# Mutating a minibinder against an Actinomycetes carrier domain

The target was a carrier domain-containing protein from Actinomycetes, possibly just one domain of it, and the starting design was a 71-residue minibinder.

Target sequence: MSTAQDPATGPRARLAGLISAAMDGQLATAEILTARGTLTELGVNSLALLRLADTLEDEYGVEIDLADPAFYQESIDSLAARLVTG

Starting design: MPPRDRGYLERETPAILGLYPAAVPEINAEAERLLRAGFDPGDVDRVAREKREEAARLATRLINRRIARFQ

In silico complex, binder last:
């Protein structure tokens, strides 16, 4: 199978869409999915971090620890997996 | 006796409060770039003000959410 991604489905795609929205679309959902980086590496700024934390806590019922540098340094794949199981 | 509130908020509140003042110069720098690129000053100013207000609201909401968990 040459195509392994489906940008319209899955928890990773949903997270990428939320990140893109938090950034005012400075990176498209597809760009975030292919980058495979951390939030810091994608260039998420301070307003985008506030937006993202608020949205994730509201949508997933979790609490984002903004004092924990791991949140900024984990991959988007790892974050998506934690949000689904958490 | 709220030692959990004290330790938890001492860590979380500075992180959240730090994001708001960090956002302000980022928003202002974007506004300056847009003005130099020739965008309408009234529109640039309105959007920058709205973003600063949004950052303040978001920081406040996140802090209040943490405080409410310990009441």
């Amino acid at each position: 199978m040459s195509t392994a991604q489906d940008p319209a489905t899955g928890p990773r795609a949903r997270l990428a869409g939320l990140i893109s929205a938090a950034m005012d679309g400075q990176l498209a959902t597809a760009e975030i999915l292919t980058a495979r980086g951390t939030l810091t590496e994608l260039g998420v700024n301070s307003l985008a971090l506030l937006r993202l934390a608020d949205t994730l806590e509201d949508e997933y019922g979790v609490e984002i620890d903004l004092a924990d540098p791991a949140f900024y340094q984990e991959s988007i794949d790892s974050l998506a997996a934690r949000l689904v199981t958490g | 006796m709220p030692p959990r509130d004290r330790g938890y908020l001492e860590r979380e509140t500075p992180a959240i409060l730090g994001l708001y003042p960090a956002a302000v110069p980022e928003i202002n720098a974007e506004a300056e770039r847009l003005l130099r690129a020739g965008f309408d000053p009234g529109d640039v100013d309105r959007v920058a003000r709205e973003k600063r207000e949004e950052a303040a609201r978001l920081a406040t909401r996140l802090i209040n959410r943490r405080i409410a968990r310990f009441q």

The binder laid two helices against the target. On the first, L19 nestled among the target's S46, L49, L50 and L66, while Y8, R11 and E12 met the loop around the target's E63 and D65. On the second, R61, R65 and R66 faced the target's acidic D54, E57 and E63.

Every structure and binding outcome here came from computation, and none from experiment. Each mutant was made from the incumbent, the best binder so far, and compared with it.

## The acidic loop and the leucine patch

The first mutant combined E to H at position 12, A to S at 23, E to D at 54 and R to H at 66. Computed binding went down. H12 lost hold of the target's D65, and D54 in the binder kept a salt bridge to the target's R51 but no longer packed there. H66 gave up salt bridges to the target's E57 and E63, plausibly because histidine is shorter and mostly neutral, though no mutation was isolated.

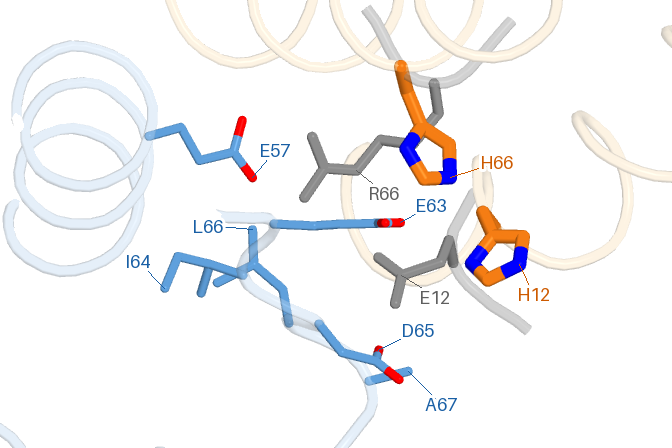
E to H at 12 and R to H at 66 with target E57 and E63 through A67, showing old side chains in gray, new ones in orange and the target in blue. The close-ups each come from a single predicted structure, whose polar contacts are dashed; the description keeps to bonds found in a majority of the models.

R to Y at position 11, L to A at 19, I to H at 27 and R to V at 65 gave a far poorer predicted binder. It could not be placed reliably, so its contacts were unknown. Removing the binder's central leucine and arginines that had paired with the target's D65, D54 and E57 probably cost both packing and charge attraction.

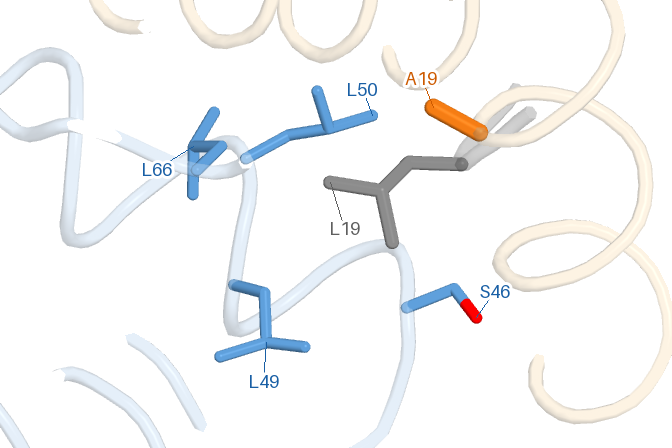
L to A at 19, overlaid on the earlier pose, with target S46, L49, L50 and L66.

With L to E at position 19, L to H at 58, L to A at 62 and R to H at 66, the design was far inferior by the score. Again no trustworthy pose emerged. The replaced leucines had covered the target's surface around L50 and A53, and a carboxylate would be costly to bury there.

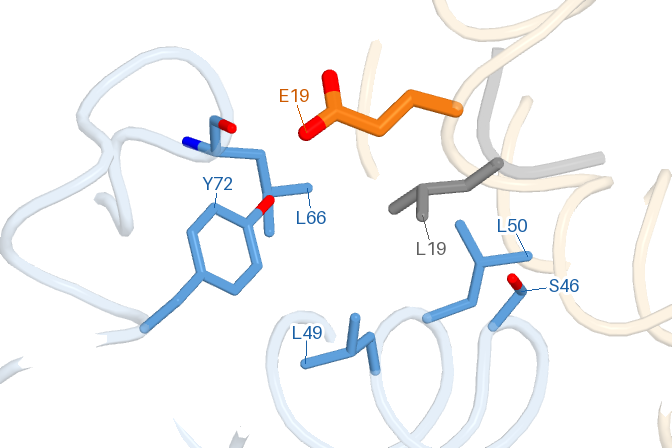
L to E at 19, overlaid on the earlier pose, with target S46, L49, L50, L66 and Y72.

## Around the target's S46 and D54

A to S at position 22 left computed binding about level. Both small side chains only grazed the target's S46, so the added hydroxyl found no steady partner.

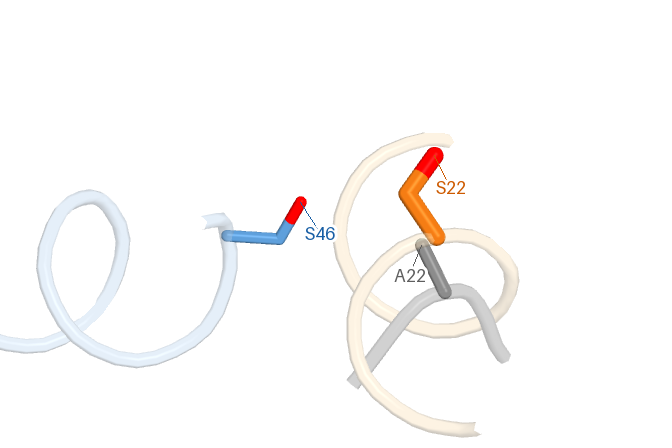
A to S at 22 beside target S46.

R to K at position 65 made little difference to the score. Lysine kept the salt bridges to the target's D54 and E57 and also reached its D58, as did the binder's R61. Either positive side chain seemed to serve, and the extra pairings brought no evident gain.

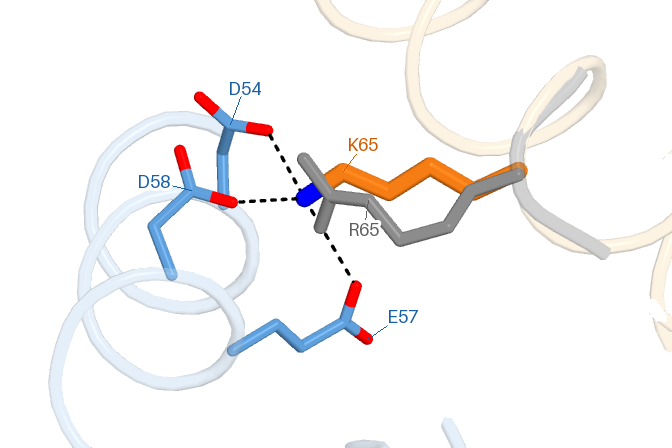
R to K at 65 with target D54, E57 and D58.

After R to Q at position 61, predicted binding was essentially unchanged. The salt bridge to the target's D54 dwindled to a glancing touch, perhaps tolerable because the binder's R65 also paired with that aspartate.

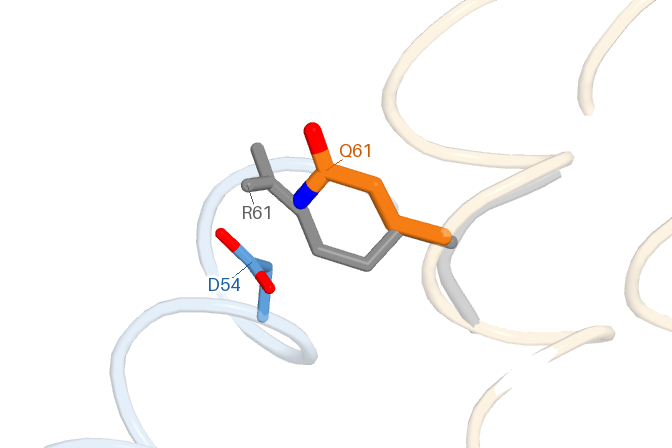
R to Q at 61 beside target D54.

## The loop from E63 to A67

G to A at position 7, E to Q at 12, A to S at 22 and P to Q at 25 were made together. The modelled interface improved, and this became the incumbent. The binder's E12 had sat against the like charge of the target's D65, whereas neutral Q12 hydrogen-bonded to D65 and to the target's L66 backbone. Relieved repulsion was a plausible contributor, but was not tested alone. A7 and Q25 made no steady contact, though replacing glycine and proline may have steadied the helix.

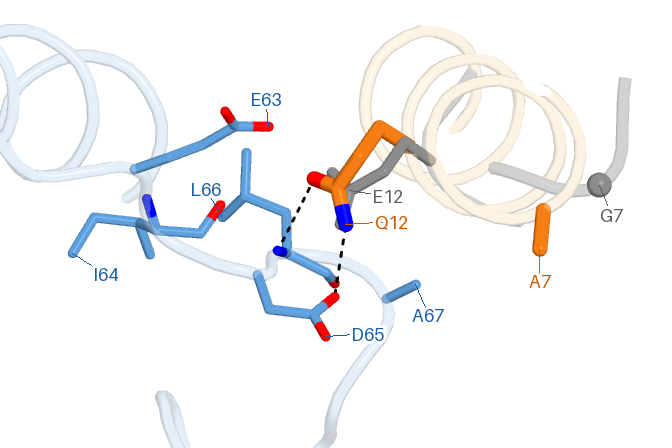
E to Q at 12 and G to A at 7 with target E63 through A67.

A mutant carrying Y to F at position 8, R to E at 11, K to F at 51 and A to R at 59 was expected to be a weaker binder. Without a hydroxyl, F8 lost the hydrogen bond to the target's E63, and the charge reversal at 11 ended the salt bridge to its D65. F51 still touched the target's L47 but could not pair with its D24, while R59 found no partner.

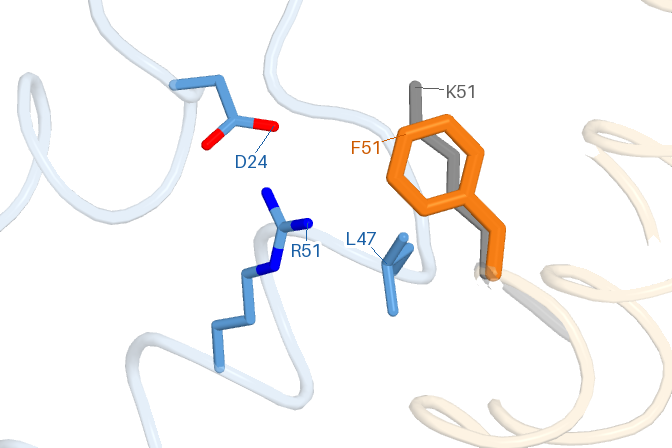
K to F at 51 with target D24, L47 and R51.

R to Y at position 66, alone, lowered computed binding. Tyrosine hydrogen-bonded to the target's E57 and I64 backbone, but the salt bridges to its E57 and E63 vanished, and the binder's Y8 also let go of E63. Hydrogen bonding apparently could not replace positive charge among these acids.

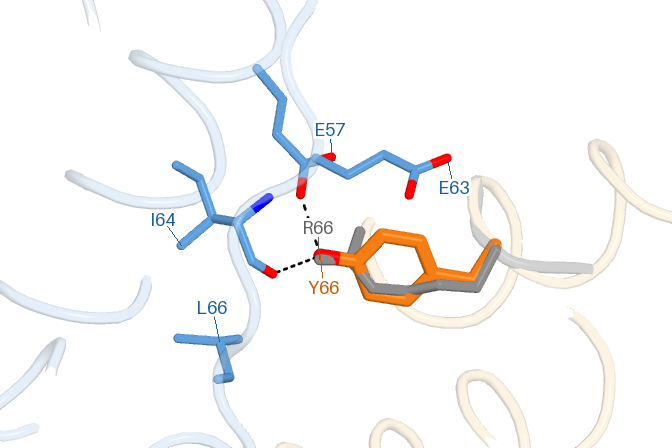
R to Y at 66 with target E57, E63, I64 and L66.

The modelled interface deteriorated with R to E at position 4, A to E at 7, N to S at 64 and R to P at 66. Of these positions, only 66 had engaged the target, and proline kept none of its contacts and may have distorted the helix. The binder's Y8 and Q12 also lost their hydrogen bonds to the target's E63 and D65.

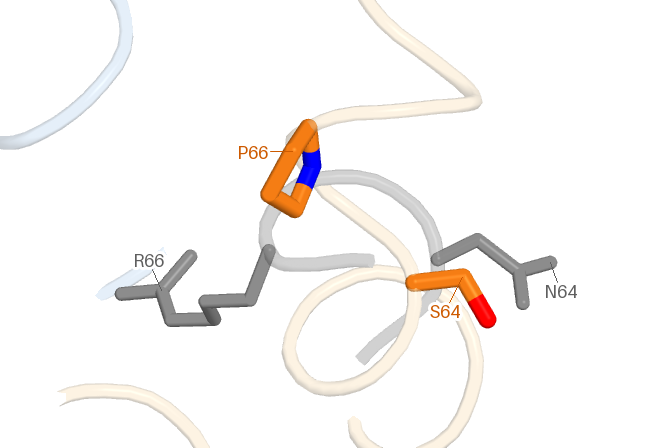
R to P at 66 and N to S at 64, with the old binder overlaid on the new pose and no target residue near enough to draw.

## The helix from S46 to D58

A to F at position 23, K to A at 51, E to K at 54 and L to A at 62 sent computed binding sharply down. K54 took over the binder's salt bridge to the target's D24 but now faced the like charge of its R51. A62 no longer covered the target's A53 and D54, and F23 touched its L47 but not S46. The binder's L19 also came away from the target's L50 and L66, suggesting a disturbed core.

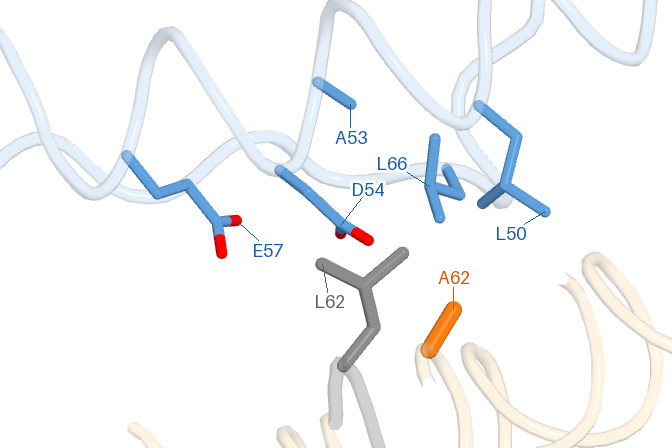
L to A at 62 with target L50, A53, D54, E57 and L66.

Q to N at position 12, L to K at 19, A to D at 23 and L to I at 62 produced what was expected to be a much weaker binder. K19 and D23 hydrogen-bonded to the target's S46 but abandoned its leucines, probably a poor exchange on so nonpolar a patch. The shorter N12 only brushed the target's loop, and I62 lost the target's A53.

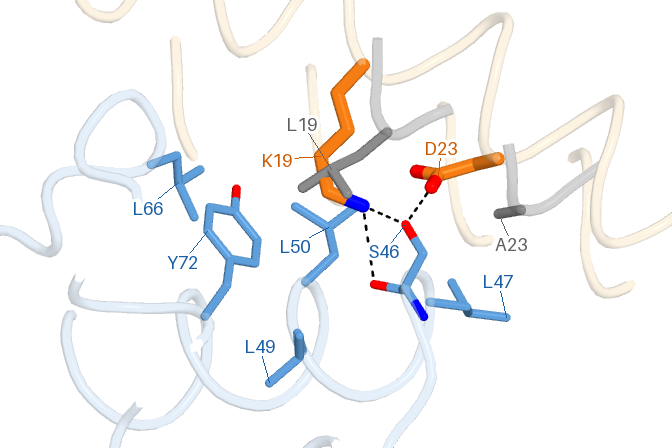
L to K at 19 and A to D at 23 with target S46, L47, L49, L50, L66 and Y72.

Combining E to L at position 26, R to Y at 61, L to I at 62 and R to Q at 65 was inferior by the score. L26 rested on the target's N45 and could not keep glutamate's hydrogen bonds to its S46, while I62 shifted onto its L50. Neither Y61 nor Q65 could form a salt bridge to the target's D54, so losing both charges may have mattered where losing one had not.

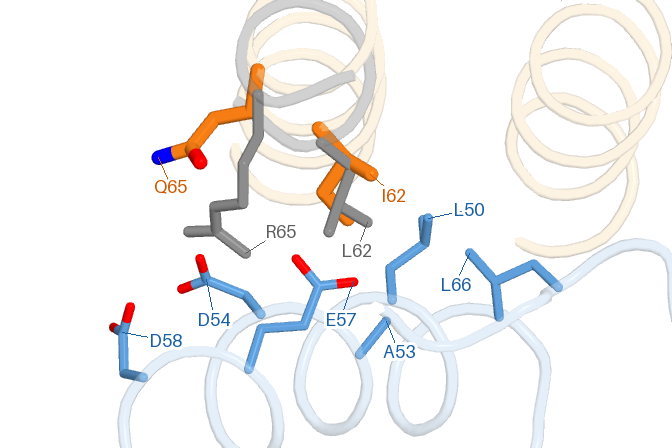
L to I at 62 and R to Q at 65 with target L50, A53, D54, E57, D58 and L66.

A to E at position 23 was by itself a poorer predicted binder. Glutamate still lay against the target's S46 and L47, but the binder's L19 lost contact with the target's L66. A larger, charged side chain may have pried at this snug spot.

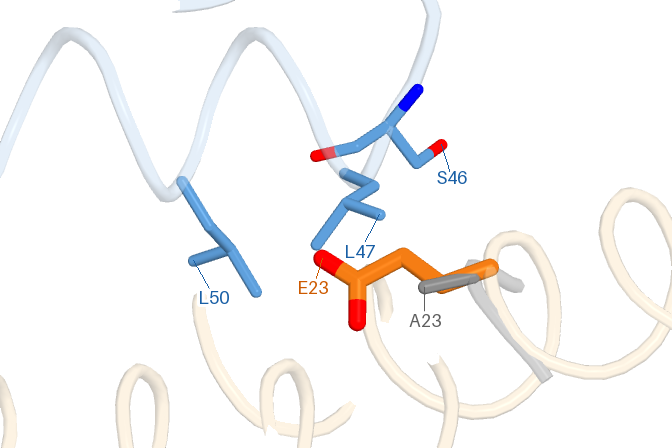
A to E at 23 with target S46, L47 and L50.

## The rim and the positions behind it

P to T at position 14 raised computed binding and was carried forward. Neither residue held a target contact, and the binder's R66 even lost its salt bridge to the target's E63, so the contacts did not explain the gain. Removing a proline may have relaxed the first helix.

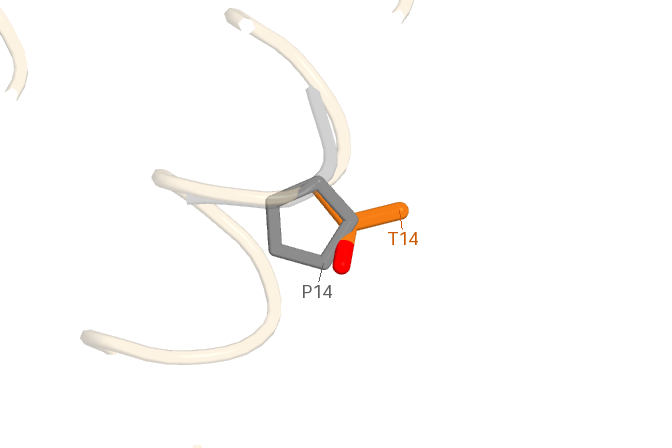
P to T at 14, with no target residue near enough to draw.

N to G at position 64 scored about the same as the incumbent. Neither residue engaged the target, and the binder's R65 merely lost some packing against the target's E57.

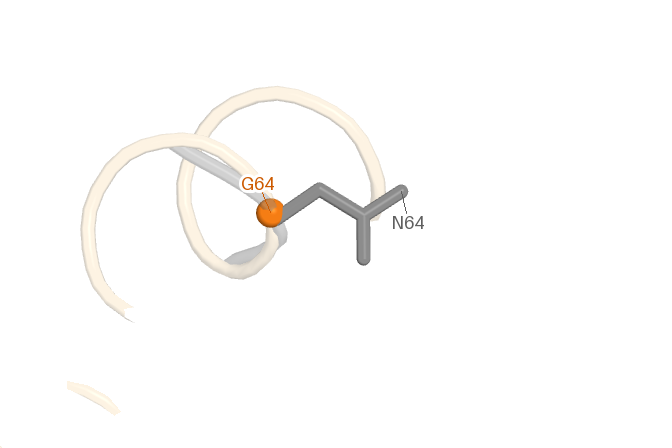
N to G at 64, with no target residue near enough to draw.

The mutant with R to E at position 4, P to V at 21, D to L at 45 and N to G at 64 was superior by the score and became the incumbent. None of these positions made steady target contact. The binder's L19 regained the target's L49, while its Q12 and A15 loosened from the target's L66. These mixed shifts offered no clear explanation, and any effect on the fold remained conjecture.

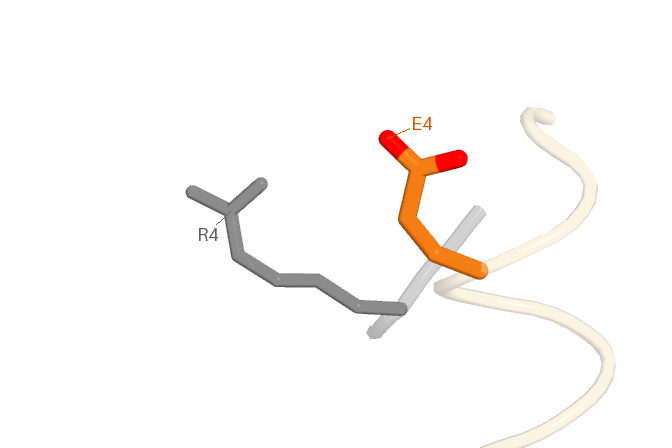
R to E at 4, with no target residue near enough to draw.

S to Q at position 22 neither helped nor hurt predicted binding appreciably. Glutamine packed against the target's S46, which serine had only skimmed, but the mutation was not kept.

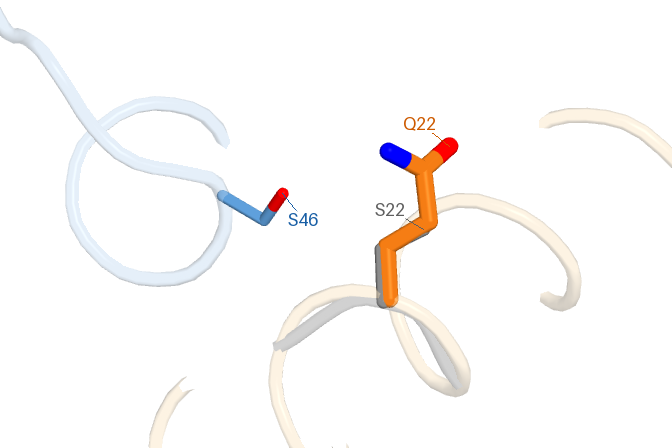
S to Q at 22 beside target S46.

## What this target wants from a binder

The best design carried E4, A7, Q12, T14, V21, S22, Q25, L45 and G64. It was expected to be a far stronger binder than the start, and its interface was modelled with confidence.

Final design: MPPEDRAYLERQTTAILGLYVSAVQEINAEAERLLRAGFDPGDVLRVAREKREEAARLATRLIGRRIARFQ

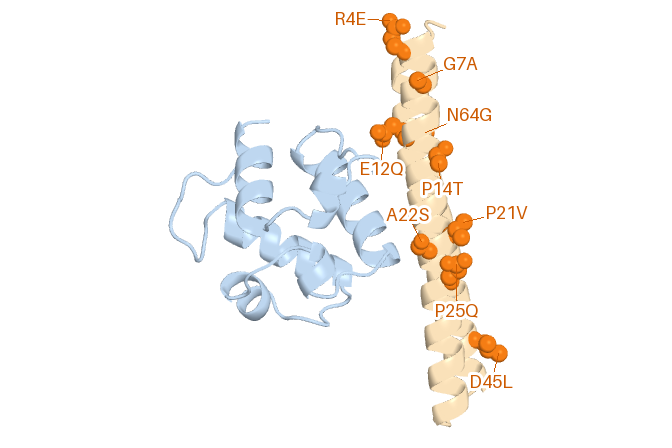
The final complex, with the target in pale blue, the binder in pale orange and side chains differing from the start as orange spheres.

The predictions favored a nonpolar core, with binder leucines at 19, 58 and 62 covering the target's surface around L49, L50, A53 and L66, and a small alanine at 23 against its S46 and L47. The evidence for the leucines came only from combined mutations.

Around that core they favored complementary charge: arginine at binder position 66 and arginine or lysine at 65 for the target's D54 and E57, and glutamate at 54 for its R51. The binder's R69 paired with the target's E63, while its R61 was individually dispensable. Binder Y8, Q12 and E26 supplied hydrogen bonds to the target's E63, D65 and S46, respectively.

The predictions argued against charge in the leucine patch, like charges facing each other, and neutral replacements at binder position 66. Positions away from the target also counted: every improvement included removing a proline from the first helix, although only the change at 14 was tested alone.